An aspartate on a β-strand stands out in this binding site, which is otherwise built largely from helices and loops. It belongs to Barstar, the barnase inhibitor, here from Thioalkalivibrio, and the binder is a nanobody. All structures and mutation effects described here come from computation, and none has been measured in an experiment.

The target sequence is: MPPPADPSTLPDWLAGPEPLLELPGGSDPAAVLDALRHGSLDAQHVDLVGVADKAMLLDRLHQALGFGAWFGFNWDALEEALFGPENRSGPERVLVVTGFEGFRERDPAAAEVFVDILRTVARTPGSGLRGAVLVH

The starting nanobody is: EVQLVESGGGVVQPGGSLRLSCAASGFAISLFSMYWYRQAAGIERELIASIFATGTIKYVDSVKGRFTISRDNSENTMYLQMNSLRAEDTGLYYCAAFRQIYFISLDYWGQGTLVTVSS

The two are predicted to dock like this:
Amino acid sequence: MPPPADPSTLPDWLAGPEPLLELPGGSDPAAVLDALRHGSLDAQHVDLVGVADKAMLLDRLHQALGFGAWFGFNWDALEEALFGPENRSGPERVLVVTGFEGFRERDPAAAEVFVDILRTVARTPGSGLRGAVLVH
Amino acid sequence: EVQLVESGGGVVQPGGSLRLSCAASGFAISLFSMYWYRQAAGIERELIASIFATGTIKYVDSVKGRFTISRDNSENTMYLQMNSLRAEDTGLYYCAAFRQIYFISLDYWGQGTLVTVSS
């Protein structure tokens, strides 16, 4: 599959149903964040550069997304946390994830589970999660 | 200036012990997730122990029960107590610190300290 090309792919993704978009290396994560925010989405950056395994991934998500002290550092806790607080109002959320390809190379099993959780939550009505943009 | 400095490496016989230190300056380690990595010759660097900003500690299987990670926030220093050392533990040991503040990622690395386990 050829790498995604340019910012024009982002508008097509937003108009479609897919929860995940993969953008090619060299895409500017700041430009992606800005474009999503101009589209009235709550874009949140998750930096996975150097992440080696499941435990590090969960810590990075905890730090980037501000999960509470209750967070148990397991997949079930992540799925619950991604549904977000029930009192949240405002625009749908999009995660902008940097460093995912390197993480996938180091721990492909954990990477697969992570993206499956993202798909599941994003496809669940009322979750408030539109999906994720993986910036390679 | 931000700095991580490892110390405590050396030559030790199999079954022996070493205590590594990672002294930090320019930032408060209590706000960061901290890690120990090791690198054997000709092999990619591997994560071996973590202490997250929350205080949660994780180890890889090969060191569980032999190594203990800890930190002393008042001394701004992280430690790795290594017991029951094996030849396979030989390598360059690095500490690292990570924190994400909104859109800013802070990712700091030390220079490494050499541990040699040999008879």

Residues are numbered sequentially along each chain, not by an antibody scheme, and the target's aspartate is Asp47. The nanobody's CDR3 loop lies against that strand, while CDR1 and CDR2 meet the helix carrying target Asp59. Each trial makes one mutation in the parent sequence, meaning the best design so far.

## Position 35: threonine

What happens when Tyr35 in the nanobody's CDR1 changes to Thr? The mutation is predicted to be very harmful. Tyrosine rests against target Met56 and hydrogen-bonds to Asp59, whereas the variant has no reliable binding pose. Threonine keeps a hydroxyl group but is probably too short to reach either partner.

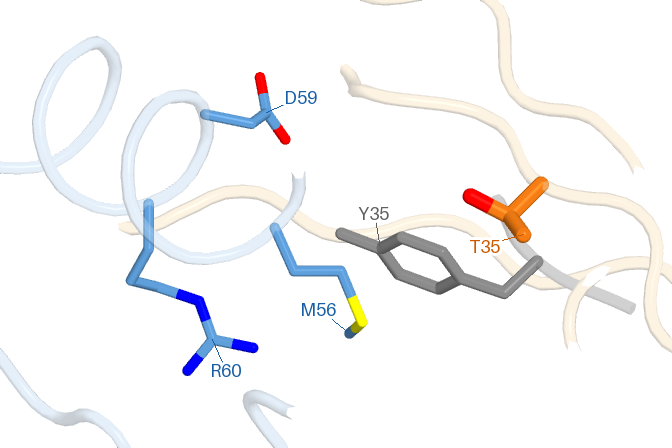
Binder Tyr35 (gray) to Thr (orange) is shown with target Met56, Asp59 and Arg60 (blue). Here and below, any dashes link polar atoms that lie close in one sampled model; a bond that most other predictions lack is treated as absent in the text.

## Position 105: asparagine

How does an exchange of polar residues fare, Ser105 to Asn in CDR3? It brings a large predicted loss. Serine sits against target Asp47 and hydrogen-bonds to it. Asparagine can also donate hydrogen bonds, yet the modelled complex becomes uncertain, suggesting that the longer side chain does not fit.

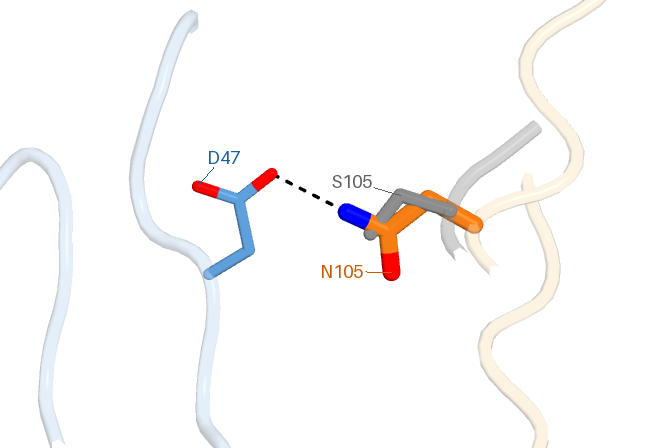
Binder Ser105 to Asn appears beside target Asp47.

## Position 103: isoleucine

What about Phe103 to Ile, also in CDR3? This is predicted to be harmless, but with no clear gain the parent sequence keeps Phe103. The ring lies against target Leu33 and His45, while isoleucine only grazes those two and Arg37. Binder Tyr102 gains a hydrogen bond to target Arg37, which may offset the lost packing.

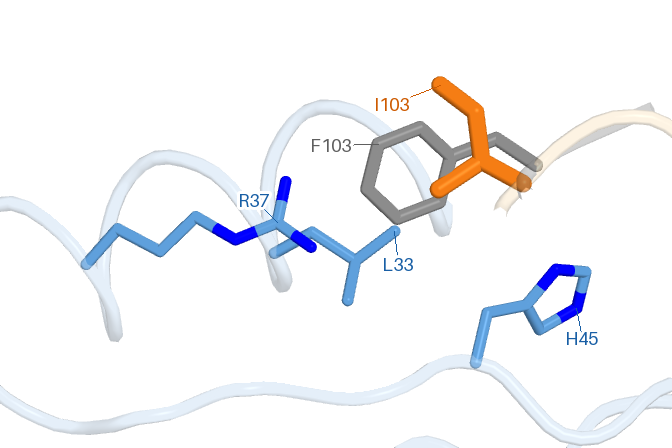
Binder Phe103 to Ile is drawn with target Leu33, Arg37 and His45.

## Position 98: isoleucine

And the same exchange earlier in the loop, Phe98 to Ile? Here the predicted loss is large. Phenylalanine presses against target Arg60 and Gln63, and with isoleucine the nanobody cannot be placed with confidence. A flat ring probably covers these long side chains better than a short, branched group can.

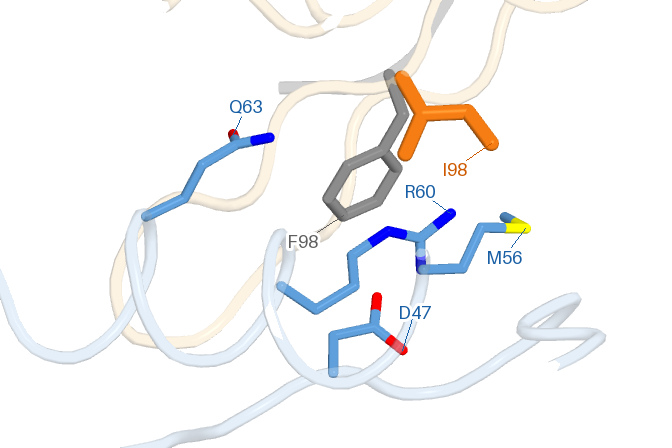
Binder Phe98 to Ile is overlaid on the parent's pose, with target Asp47, Met56, Arg60 and Gln63.

## Position 52: tyrosine

What does one added hydroxyl do, in CDR2's Phe52 to Tyr? It is predicted to be strongly harmful. Phenylalanine nestles among target Ala55, Asp59 and Phe73, but the variant yields no dependable complex. The hydroxyl may crowd this patch, or be stripped of water without finding a partner.

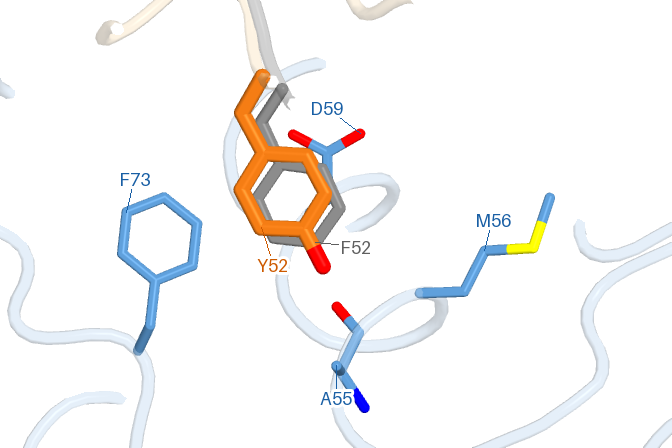
Binder Phe52 to Tyr is seen with target Ala55, Met56, Asp59 and Phe73.

## Position 99: leucine

What follows from removing a CDR3 charge with Arg99 to Leu? A large loss is predicted. Arginine only brushes target Gln63, yet the leucine variant has no trustworthy pose. The contacts with the target do not explain this result.

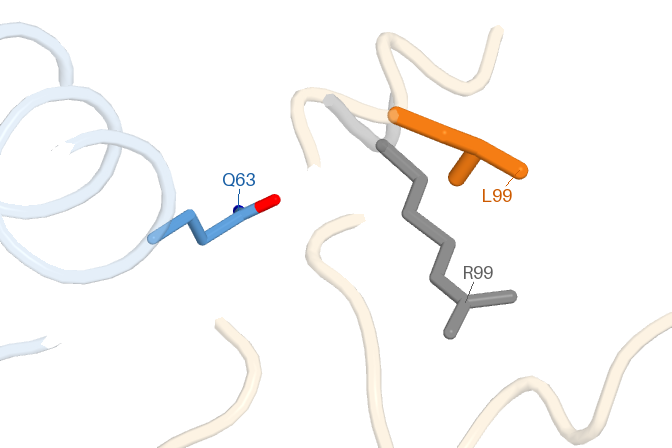
Binder Arg99 to Leu is shown near target Gln63.

## Position 33: threonine

How is an extra methyl group received, with Ser33 to Thr in CDR1? The mutation is predicted to be very harmful. Serine hydrogen-bonds to both Asp59 and Gln63, one turn apart on the target's helix, and threonine leaves the binding mode unresolved. Its methyl group may keep the hydroxyl from lining up with both partners.

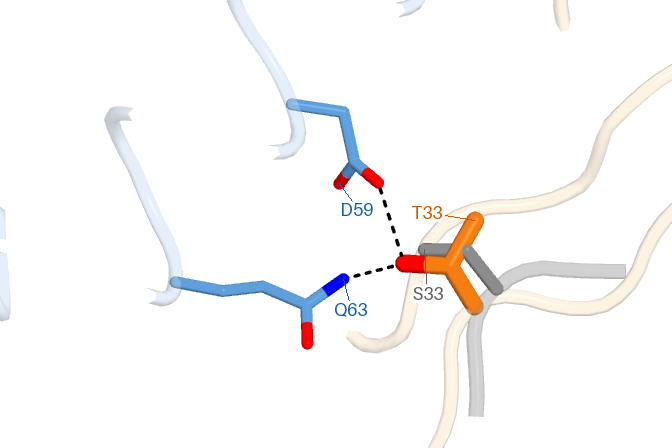
Binder Ser33 to Thr appears with target Asp59 and Gln63.

## Position 107: arginine

What comes of reversing a charge in CDR3, Asp107 to Arg? The answer is a predicted gain, and Arg107 enters the parent sequence. The binder's aspartate makes no lasting contact with the target, whereas arginine forms a salt bridge with target Asp47 and leans on Val49. Binder Phe98 now touches Asp47 as well. The new charge lies near the target's positive Arg60, but the added contacts apparently outweigh that repulsion.

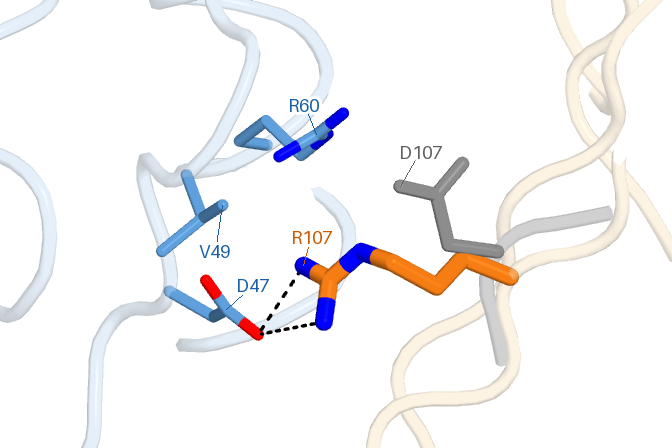
Binder Asp107 to Arg is drawn with target Asp47, Val49 and Arg60.

## Position 98: tryptophan

What does a larger ring do in CDR3, with Phe98 to Trp? It is predicted to be highly harmful. Phenylalanine now fits against target Asp47, Arg60 and Gln63, and no convincing pose emerges with tryptophan. Since isoleucine also fares badly, the position seems to select for size and shape together.

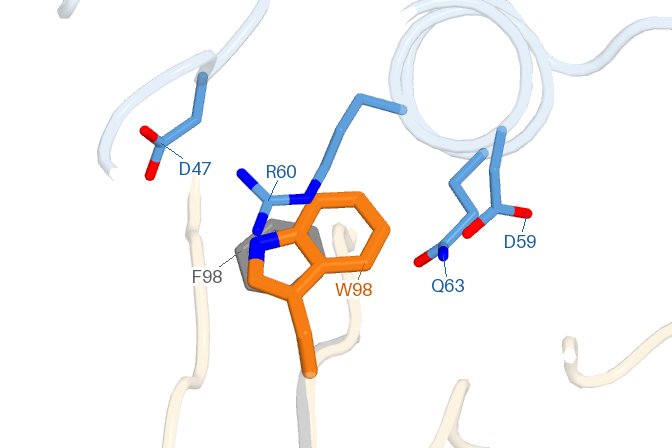
Binder Phe98 to Trp is overlaid on the parent's pose, with target Asp47, Asp59, Arg60 and Gln63.

## Position 98: aspartate

And a negative charge at the same place, Phe98 to Asp? This too is a large predicted loss. Aspartate makes a salt bridge with target Arg60, but gives up the ring's packing and sits near the target's negative Asp59. Binder Arg107 loses its hold on target Asp47 and Val49, and binder Lys58 leaves target Ala55. New contacts from binder Thr56 to target Phe73 and binder Gln100 to target Arg60 evidently do not compensate. A salt bridge has to be weighed against everything it displaces.

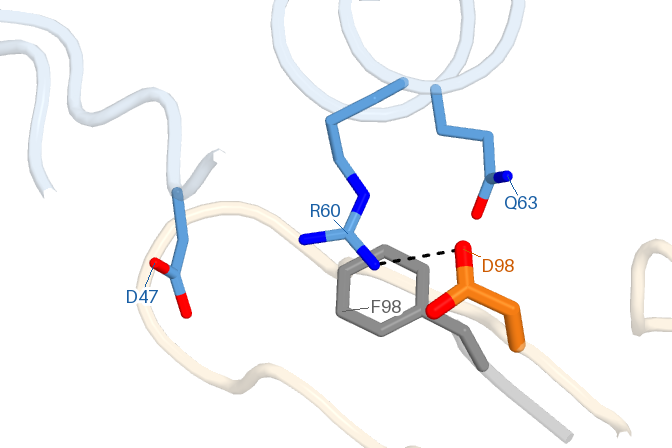
Binder Phe98 to Asp is shown with target Asp47, Arg60 and Gln63.

## Position 100: tryptophan

How does CDR3 respond to Gln100 to Trp? The predicted loss is severe. Glutamine hydrogen-bonds to the backbone of target His45 and Asp47 and rests on Ala64, while its own backbone bonds to target Gln63. The variant cannot be reliably positioned, probably because a bulky indole cannot reproduce the amide's paired donor and acceptor.

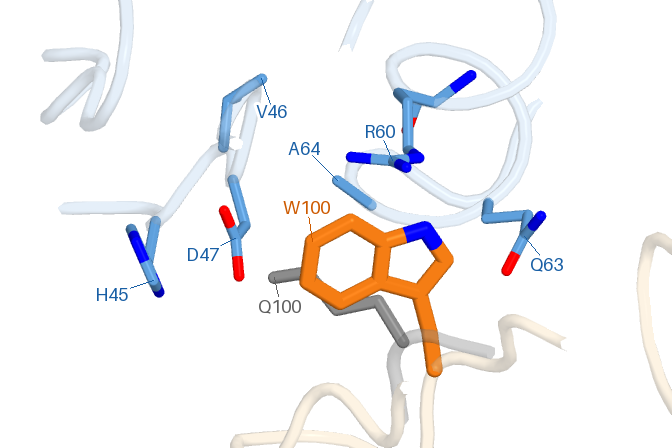
Binder Gln100 to Trp is overlaid on the parent's pose, with target His45, Val46, Asp47, Arg60, Gln63 and Ala64.

## Position 99: isoleucine

What about a β-branched residue in CDR3, Arg99 to Ile? Like leucine, it is predicted to be very harmful. Arginine's only contact is a faint one with target Gln63, yet the whole pose becomes doubtful without it. Perhaps it supports the shape of the loop, although these contacts cannot show that.

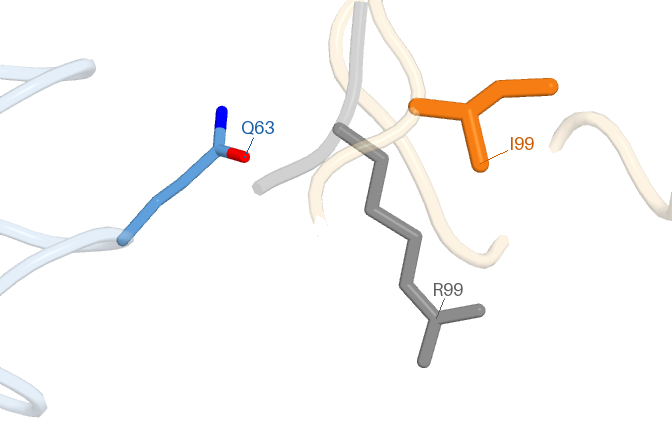
Binder Arg99 to Ile is overlaid on the parent's pose, near target Gln63.

## Position 58: serine

What happens when a CDR2 side chain is shortened, Lys58 to Ser? The mutation is predicted to be helpful and joins Arg107 in the parent sequence. Lysine lies against target Ala55, which serine scarcely reaches, while binder Arg107 gains a hydrogen bond to the backbone of target Val49. The benefit may be indirect, with the smaller residue letting the nanobody settle differently.

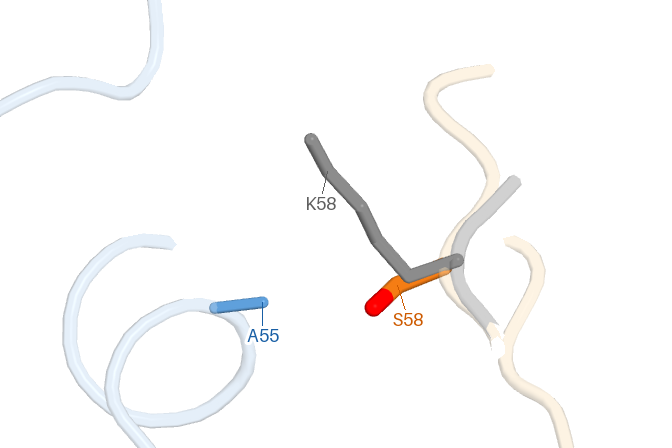
Binder Lys58 to Ser appears beside target Ala55.

## Position 35: leucine

How does a purely hydrophobic residue fare in CDR1, with Tyr35 to Leu? It gives a large predicted loss. In this parent sequence tyrosine contacts target Met56 without the earlier hydrogen bond to Asp59, yet leucine still leaves the complex ill defined. Together with the threonine trial, this suggests that the ring's reach and flat face matter.

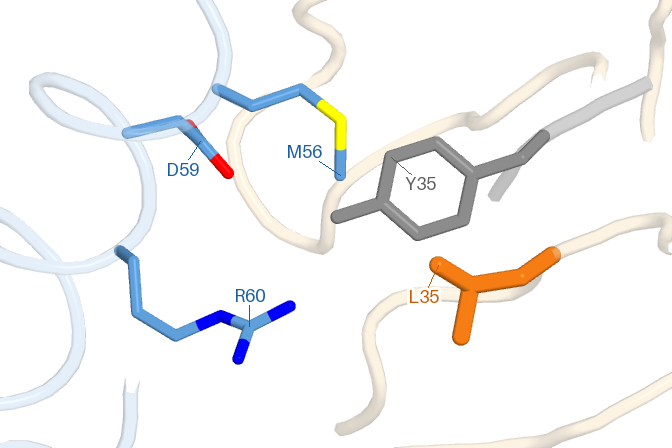
Binder Tyr35 to Leu is drawn with target Met56, Asp59 and Arg60.

## Position 102: glycine

What if a CDR3 side chain is removed altogether, Tyr102 to Gly? A gain is predicted, and the mutation is kept. Both residues make only glancing contact with target His45, so the contacts offer no explanation. Glycine might allow a more comfortable turn in the loop.

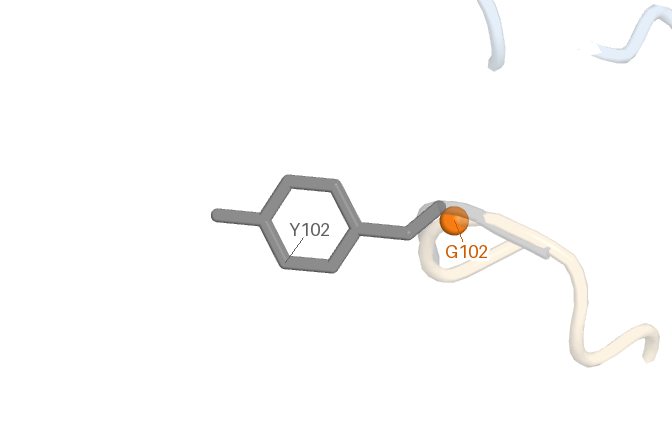
Binder Tyr102 to Gly is shown with no target residue close enough to draw.

## What the predictions favor

The best design of the series carries Asp107 to Arg, Lys58 to Ser and Tyr102 to Gly. It ranks far above the starting nanobody, and its interface is predicted with confidence.

Its sequence is: EVQLVESGGGVVQPGGSLRLSCAASGFAISLFSMYWYRQAAGIERELIASIFATGTISYVDSVKGRFTISRDNSENTMYLQMNSLRAEDTGLYYCAAFRQIGFISLRYWGQGTLVTVSS

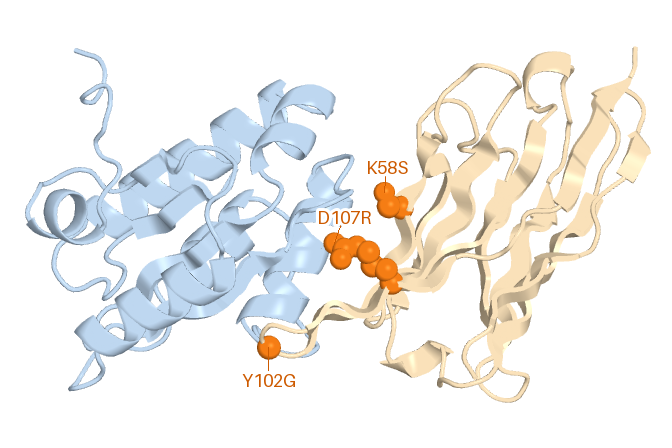
The whole complex shows the target in pale blue and the binder in pale orange, with side chains that differ from the start as orange spheres.

Around the target's Asp47, the predictions favor three polar binder residues: Gln100 to bond with the strand's backbone, a small Ser105 to bond with the carboxylate, and Arg107 to pair with its charge and reach target Val49.

Along the target's helix, they favor the small hydroxyl of binder Ser33 for target Asp59 and Gln63, together with three closely fitted rings. Binder Tyr35 covers target Met56, binder Phe52 meets target Ala55, Met56, Asp59 and Phe73, and binder Phe98 spans target Asp47, Arg60 and Gln63. Binder Phe103 adds packing around target Leu33 and His45, where isoleucine is also tolerated. Small residues are preferred at binder positions 58 and 102, which hardly touch the target.

The predictions argue against enlarging Ser33, Gln100 or Ser105, reshaping the rings at 35, 52 and 98, placing an acid near target Asp59, or trading Arg99 for an aliphatic residue. At the closely fitted positions, even one extra methyl or hydroxyl group can bring a large predicted loss.